Sequence edits to a minibinder against a bacterial SpoVT-AbrB domain-containing protein

Target sequence: MELINRTHQRSRKGESTVSVTIKGVITISKVAALTLGLKSGDEVAFYQDEKASADWYLKKEKGVKLRQNSAGGMLCNCASVARSLLKSIDKSEKANMMLATEPIEGGFYAIITRAAK

Starting binder sequence: HRFRSFEEVRRYLFRRFRRVYRSFERRGDESEEAIQRLRRAAREFLREYRRGRREFGEPASEDEEYFLLRLHFRVLQAESIEEIYEAIMRLEQ

In silico complex, binder last:
């Protein structure tokens, strides 16, 4: 039997997420921002697969400028992206989605839309 | 491993991946840990598949590269070991 004291361990199991609202607010959780190495002033771009409209990706490149929010995550405003994403997954006001923590080819991080809340 | 052709790499990758899947399937393991382990195996499969194509001078076509990217996305979206398995096995067709 091997035991480890977890009482003071900081959780690394906070979720890596992206959320969007119909008003154009896009929020990247603290875990996601740390994992992707995003800082205030960095820029990201959002990609949609034209042949599979619910397939969305985030990439660290010139695009929408990020700022840090009070929770330690990243925030940006882009109504066109937020609304297109919501429409593609049949949501009207908002969605909270997991963000992949490792990129696929080309530096794209998948936004996991299947289980959007 | 030293392979003589991409087809040998391909067969090895499918055999290895199938073995990992069956280890969870036999136990009825539907835990998040099993899902994450199989997801990791699937991602490694896709990386090694591309590497094998490059190493043997058989680069994937643009259509196949697109197909591989979509499979990778499906692997990341999957919520069960069955979904991950089915995604990878589409490449065997």
């Amino acid at each position: 039997m091997e035991l480890i004291n977890r009482t003071h361990q900081r959780s690394r199991k906070g979720e890596s997420t992206v959320s969007v609202t119909i008003k154009g607010v896009i929020t990247i959780s603290k875990v996601a921002a740390l994992t992707l190495g995003l800082k205030s002033g960095d820029e990201v771009a959002f990609y949609q697969d034209e042949k599979a409209s619910a397939d969305w990706y985030l990439k660290k490149e010139k695009g929408v400028k990020l700022r840090q929010n009070s929770a330690g995550g990243m925030l940006c405003n882009c109504a066109s992206v937020a609304r297109s994403l919501l429409k593609s997954i049949d949501k009207s006001e908002k969605a909270n989605m997991m963000l992949a923590t490792e990129p696929i080819e080309g530096g794209f991080y998948a936004i996991i839309t299947r289980a959007a809340k | 491993h030293r392979f003589r052709s991409f087809e040998e790499v391909r067969r090895y990758l499918f055999r290895r991946f199938r073995r990992v899947y069956r280890s969870f399937e036999r136990r009825g393991d539907e835990s998040e840990e099993a899902i994450q382990r199989l997801r990791r195996a699937a991602r490694e499969f896709l990386r090694e598949y591309r590497r094998g194509r490059r190493e043997f001078g058989e680069p994937a076509s643009e259509d196949e590269e697109y197909f591989l990217l979509r499979l990778h996305f499906r692997v990341l979206q999957a919520e069960s070991i069955e979904e991950i398995y089915e995604a990878i096995m589409r490449l065997e067709q």

All structures and binding effects described here are inferred by computation rather than measured.

Round 1. Phe73→Leu is made in helix 3 of the starting binder, the first parent. This parent has no reliably modelled placement on the target, so Phe73 has no assignable contacts. When the edit is introduced, the complex is predicted to be weaker. The variant cannot be placed reliably either, which leaves the decline unexplained, and the edit is dropped.

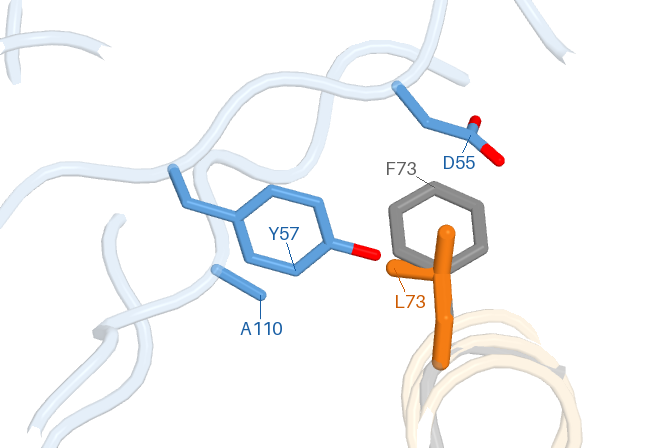
Phe73→Leu near target Asp55, Tyr57 and Ala110, with the parent overlaid on the variant's pose (old side chain gray, new one orange, target residues blue). The close-ups each come from a single predicted structure, whose polar contacts are dashed; the text follows the consensus of the predictions, so the two can differ.

Round 2. His72→Gly removes a side chain from binder helix 3, again with no known partners. Under this edit, predicted affinity goes down. The binding position remains uncertain. Glycine tends to destabilize helices, which may contribute, and His72 stays.

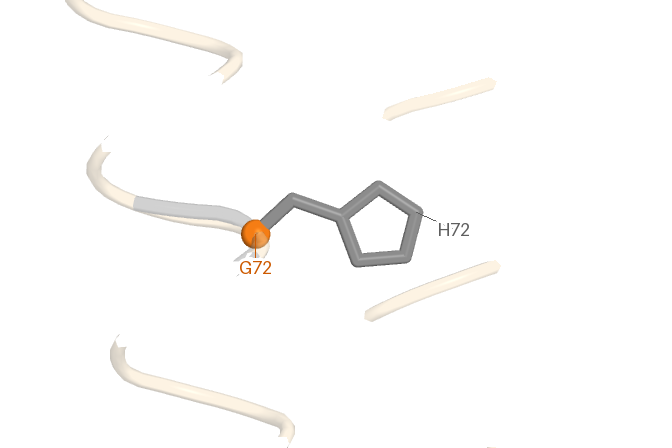
His72→Gly, with the parent overlaid on the variant's pose and no target residue near enough to be drawn.

Round 3. Arg70→Leu/Glu79→Pro replaces charged residues in binder helix 3 and the loop after it, neither with defined contacts. Set against the parent, the variant is found to be inferior in predicted binding. No dependable arrangement emerges, and the effects of the two edits cannot be separated. Both are discarded.

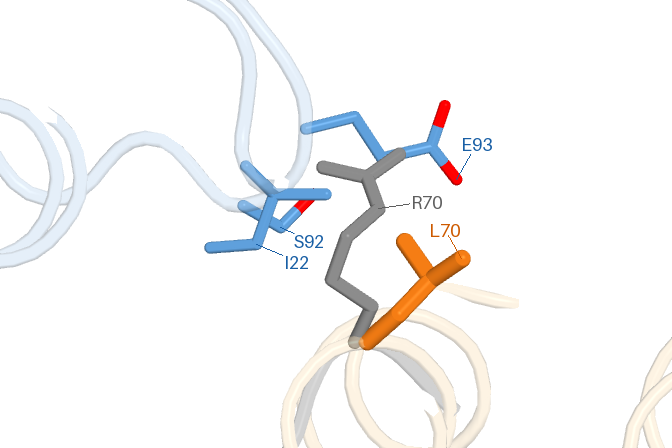
Arg70→Leu with target Ile22, Ser92 and Glu93, the parent overlaid on the variant's pose.

Round 4. Leu69→Phe/Arg70→Lys alters adjacent residues of binder helix 3, whose partners are so far undefined. When the pair is introduced, the modelled complex is tighter, and the variant becomes the parent. The binder now has a credible placement. Phe69 rests against target Tyr57, on a strand, and the loop residues Ile104 and Phe108. Lys70 forms salt bridges with target Asp49 and Asp55 and a hydrogen bond to Tyr57. An aromatic ring on a hydrophobic patch, beside a positive charge facing acidic residues, plausibly fixes the helix in place, although neither edit can be credited alone.

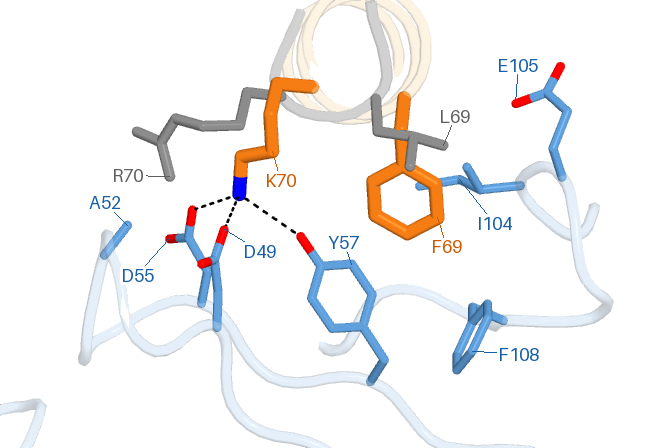
Leu69→Phe/Arg70→Lys with target Asp49, Asp55, Tyr57, Ile104 and Phe108.

Round 5. Phe69→Ile changes the binder residue lying against target Tyr57, Ile104 and Phe108. Under this edit, computed affinity falls sharply. The binder loses its defined placement. Isoleucine is hydrophobic but shorter and β-branched, and probably cannot cover the patch as a flat ring does. Phe69 is retained.

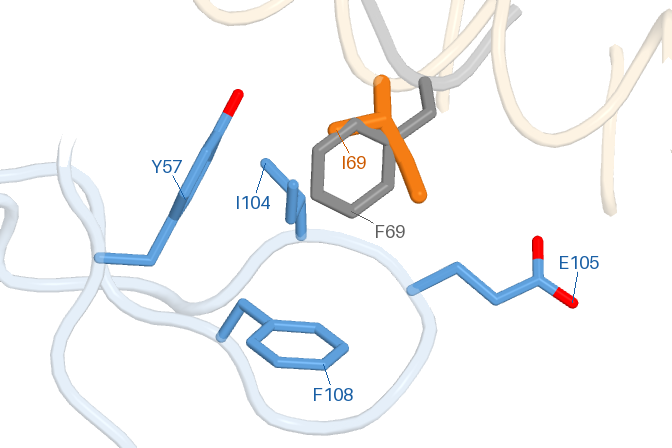
Phe69→Ile with target Tyr57, Ile104, Glu105 and Phe108.

Round 6. Arg50→Lys/Lys70→Tyr involves two binder helices. Arg50, in helix 2, lies along target Glu105 and forms a salt bridge with it, while Lys70 engages target Asp49, Asp55 and Tyr57. Compared with the parent, the variant is far inferior in predicted binding. It has no trustworthy pose and is set aside. Removing the charge that faces the aspartates is a plausible cause, but the edit at position 50 may share responsibility.

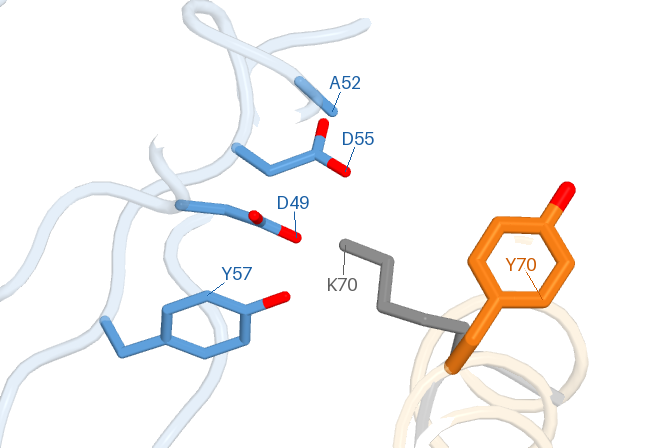
Lys70→Tyr with target Asp49, Ala52, Asp55 and Tyr57, the variant overlaid on the parent's pose.

Round 7. Arg50→His changes the binder's salt-bridge partner for target Glu105, with no accompanying edit. With histidine introduced, the complex is predicted to be weaker. His50 still touches Glu105, but a hydrogen bond replaces the salt bridge. A shorter, mostly neutral side chain presumably complements the carboxylate less well, and the parent keeps Arg50.

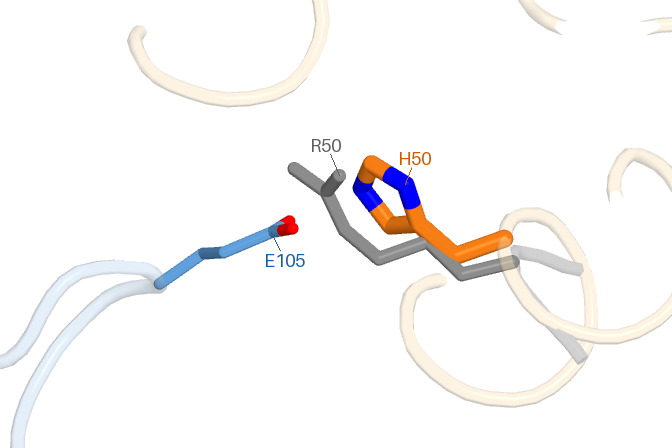
Arg50→His with target Glu105.

Round 8. Tyr66→Trp edits a residue of binder helix 3 that hydrogen-bonds to target Asp49 and lies against both Asp49 and Lys51. Under this edit, expected affinity goes down. The placement becomes uncertain, so Trp66 has no assignable contacts. Tryptophan is bulkier and lacks the hydroxyl, so it may be unable to reproduce tyrosine's fit along this loop. The edit is not kept.

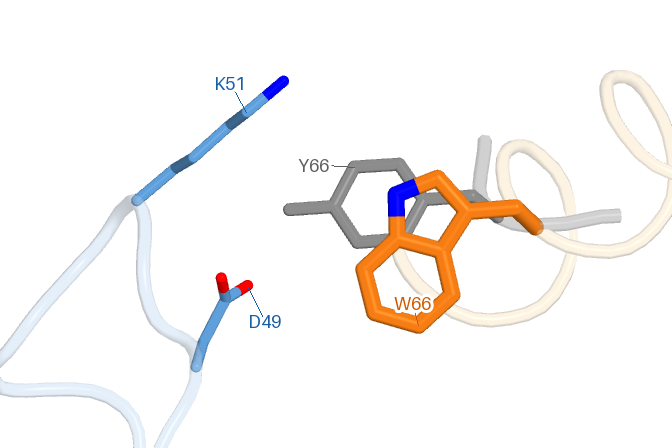
Tyr66→Trp with target Asp49 and Lys51.

Round 9. Leu76→Glu puts an acidic side chain in binder helix 3, where leucine touches target Ile104. Set against the parent, the variant proves far superior in predicted binding and takes its place. Glu76 lies against target Ala100 instead of Ile104. No salt bridge or hydrogen bond from Glu76 to the target is evident, so its direct contacts do not explain a gain this large.

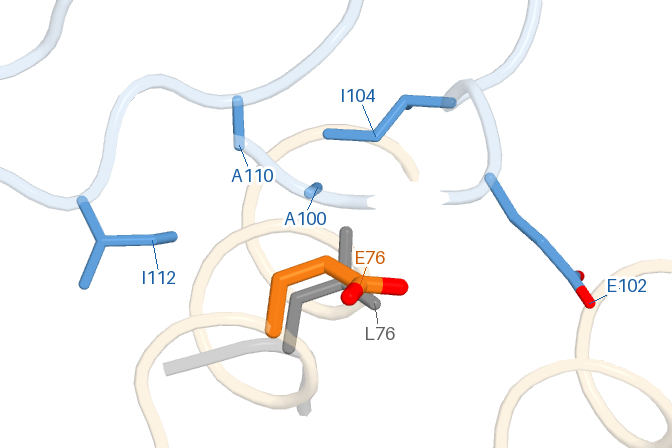
Leu76→Glu with target Ala100, Glu102, Ile104 and Ile112.

Round 10. Phe73→Leu is made in the current parent, where the binder's ring contacts target Asp55, Tyr57, Ile104 and Ala110. When leucine is introduced, the modelled complex is tighter, and the edit is carried forward. Leu73 keeps Asp55 and Tyr57 but gives up Ile104 and Ala110, and binder Lys70 loses its hydrogen bond to Tyr57. These losses do not account for the improvement, though a smaller side chain may let the helix sit more comfortably. The same edit fared worse in round 1, before the binder had a defined placement, so its effect appears to depend on the surrounding sequence.

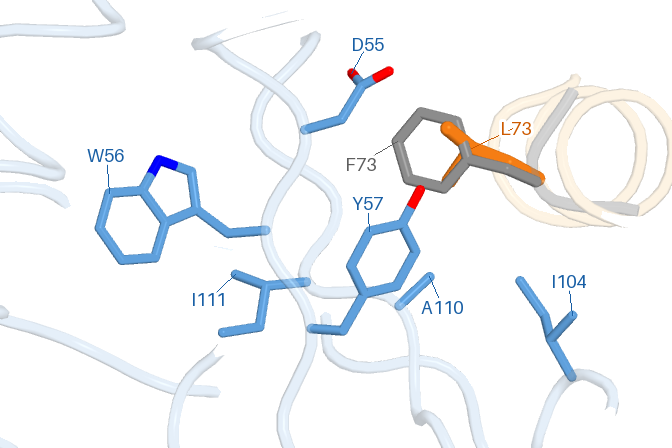
Phe73→Leu with target Asp55, Tyr57, Ile104 and Ala110.

Round 11. Glu76→Leu restores the starting residue where the binder's glutamate meets target Ala100. Under this edit, predicted affinity goes down. Leu76 returns to target Ile104, and the salt bridge between binder Arg47 and target Glu102 disappears. In agreement with round 9, glutamate is preferred, perhaps because it indirectly supports that neighbouring charge pair. Glu76 remains in the parent.

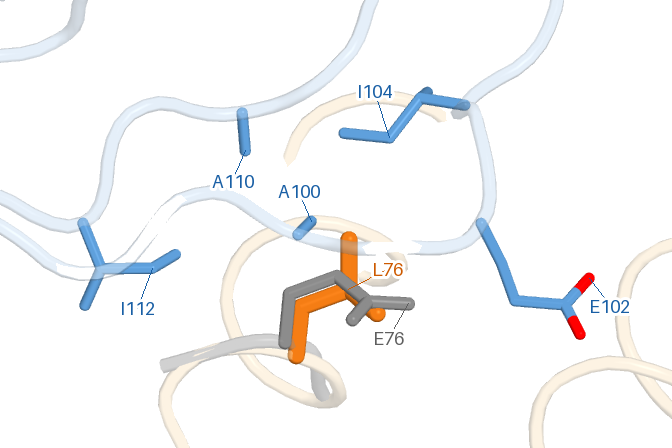
Glu76→Leu with target Ala100, Glu102, Ile104 and Ile112.

Round 12. Arg43→Ala/Lys70→Val replaces two basic residues of the binder. Arg43, in helix 2, rests on target Glu102, and Lys70 pairs with target Asp49 and Asp55. Against the parent, the variant's computed binding is far inferior. No reliable placement survives, and the pair is rejected. Small nonpolar side chains probably leave these acidic sites without suitable partners, but the share of each edit is unknown.

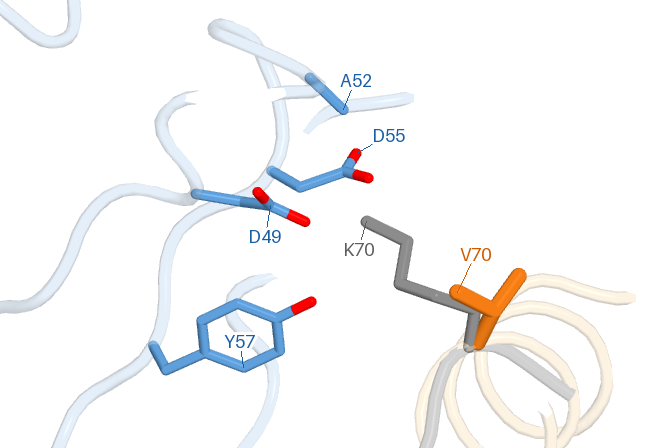
Lys70→Val with target Asp49, Ala52, Asp55 and Tyr57, the variant overlaid on the parent's pose.

Round 13. Arg47→Asn/Lys70→Ala changes the binder's helix 2 salt-bridge partner for target Glu102 and its helix 3 partner for Asp49 and Asp55. When both edits are introduced, the complex is predicted to be much weaker. The binder again lacks a defined position, and the parent is unchanged. Rounds 6, 12 and 13 all remove Lys70 and all show large losses, which suggests that its charge matters. Each also alters an arginine in helix 2, however, so none isolates the lysine.

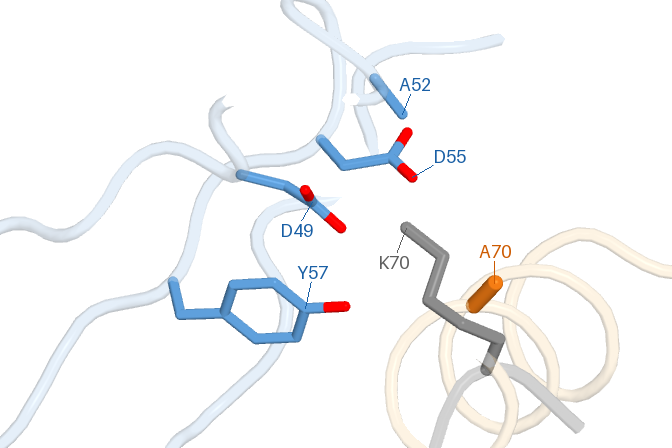
Lys70→Ala with target Asp49, Ala52, Asp55 and Tyr57.

Round 14. Glu32→Gly/Glu79→His replaces two binder glutamates. Glu32, in helix 2, only grazes target Arg10, whereas Glu79, in the loop after helix 3, lies against target Arg114 and forms a salt bridge with it. Under these edits, modelled affinity drops steeply. The binder shifts, neither new residue holds a persistent contact, and the backbone hydrogen bond linking binder Gln77 to Arg114 is lost. Loss of the charge pair at Arg114 is the likelier cause, though glycine could also loosen helix 2. Neither edit is kept.

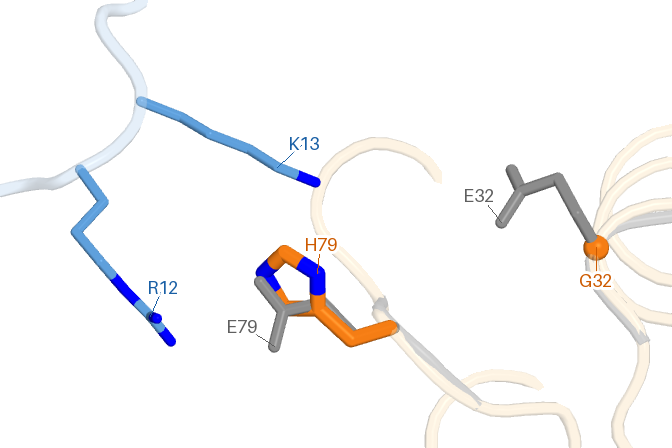
Glu32→Gly/Glu79→His with target Arg12 and Lys13, the parent overlaid on the variant's pose.

Round 15. Phe69→Met offers a flexible side chain where the binder's ring meets target Tyr57, Ile104 and Phe108. Set beside the parent, the variant is far inferior in predicted binding. Met69 reaches only Tyr57. Elsewhere, binder Arg50 loses its salt bridge to target Glu105, Leu73 leaves Tyr57, and Glu79 no longer rests against Arg114. The spread of these losses suggests that the ring helps position the whole interface, and Phe69 stays.

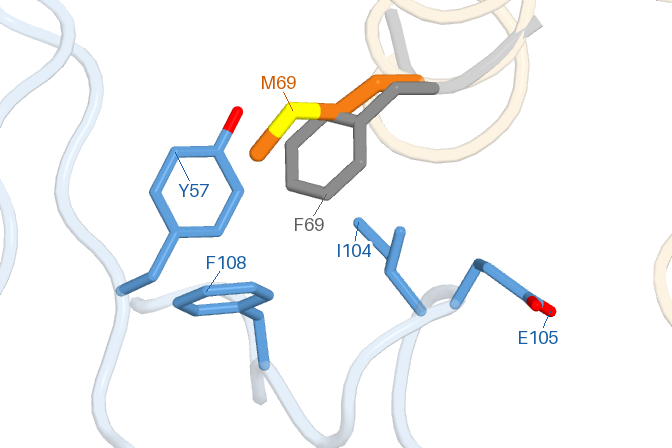
Phe69→Met with target Tyr57, Ile104, Glu105 and Phe108.

Round 16. Phe69→Trp places a larger ring at the same binder position, facing target Tyr57, Ile104 and Phe108. When it is introduced, the computed complex is much weaker. Trp69 touches the same residues, but binder Leu73 parts from Tyr57, and Glu79 loses both its packing and its salt bridge with target Arg114. The extra bulk probably displaces the rest of the helix. Taken with the isoleucine and methionine variants, this points to a site selective for size and shape, and the parent keeps phenylalanine.

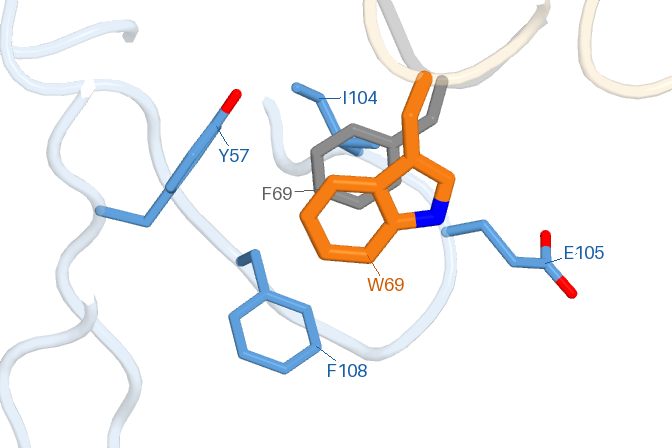
Phe69→Trp with target Tyr57, Ile104, Glu105 and Phe108.

Round 17. Glu83→Arg reverses the charge of a residue in binder helix 4 that forms a salt bridge with target Arg114. Under this edit, expected affinity goes down. Arg83 finds no lasting partner, and binder Glu79 also loses its hold on Arg114. Binder Gln77 now lies against Arg114 but loses the backbone hydrogen bond to it. Repulsion between like charges probably disrupts this cluster, and Glu83 is retained.

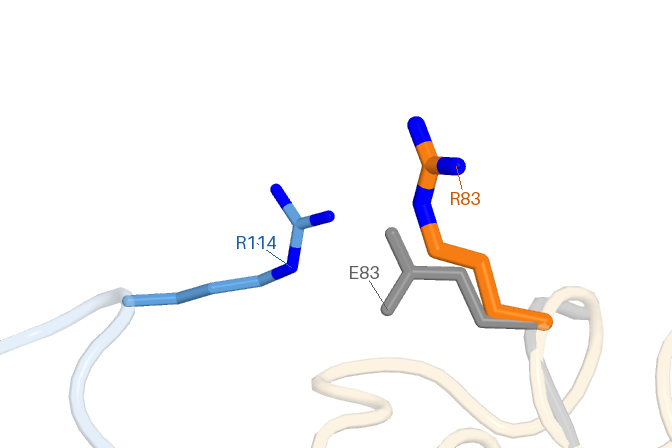
Glu83→Arg with target Arg114.

Round 18. Tyr66→Arg changes the binder residue that hydrogen-bonds to target Asp49 and rests against Asp49 and Lys51. Compared with the parent, the variant is found to be far inferior in predicted binding. Arg66 makes no stable contact, despite the nearby aspartate, and is not adopted. Target Lys51 may repel it, and since tryptophan also fares worse, the site appears to suit tyrosine's particular combination of ring and hydroxyl.

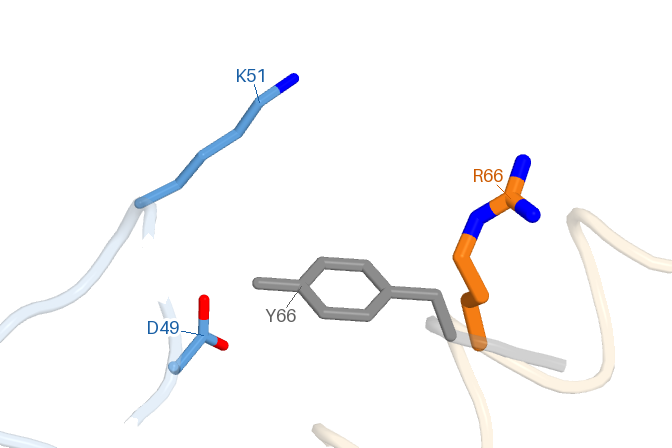
Tyr66→Arg with target Asp49 and Lys51.

The best design overall is that of round 10, carrying Leu69→Phe/Arg70→Lys/Phe73→Leu/Leu76→Glu. It is predicted to bind far better than the starting binder, and its interface is modelled with confidence.

Final binder sequence: HRFRSFEEVRRYLFRRFRRVYRSFERRGDESEEAIQRLRRAAREFLREYRRGRREFGEPASEDEEYFLFKLHLRVEQAESIEEIYEAIMRLEQ

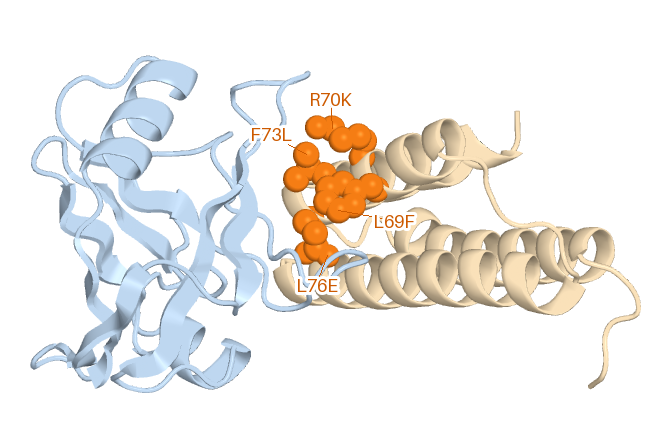
The final complex, with the target in pale blue, the binder in pale orange and side chains that differ from the start as orange spheres.

For this target, the predictions favor a closely fitted hydrophobic centre on binder helix 3. Position 69 calls for phenylalanine against target Tyr57, Ile104 and Phe108. Once the binder is seated, position 73 does better with leucine than phenylalanine, and position 76, beside target Ala100, with glutamate than leucine. Position 66 favors tyrosine along target Asp49 and Lys51. Binder His72 and Gln77 add packing against target Ile104 and Ile112, respectively, but neither is varied in the seated complex.

Around this centre, the predictions favor complementary charges: binder Lys70 toward target Asp49 and Asp55, Arg43 and Arg47 toward Glu102, Arg50 toward Glu105, and Glu79 and Glu83 toward Arg114. Single edits support positions 50 and 83, while the evidence for the others comes from paired edits. The changes they disfavor are a branched, flexible or oversized side chain at position 69, tryptophan or arginine at position 66, loss of the basic residues facing the target's acidic loops, and a positive charge next to target Arg114.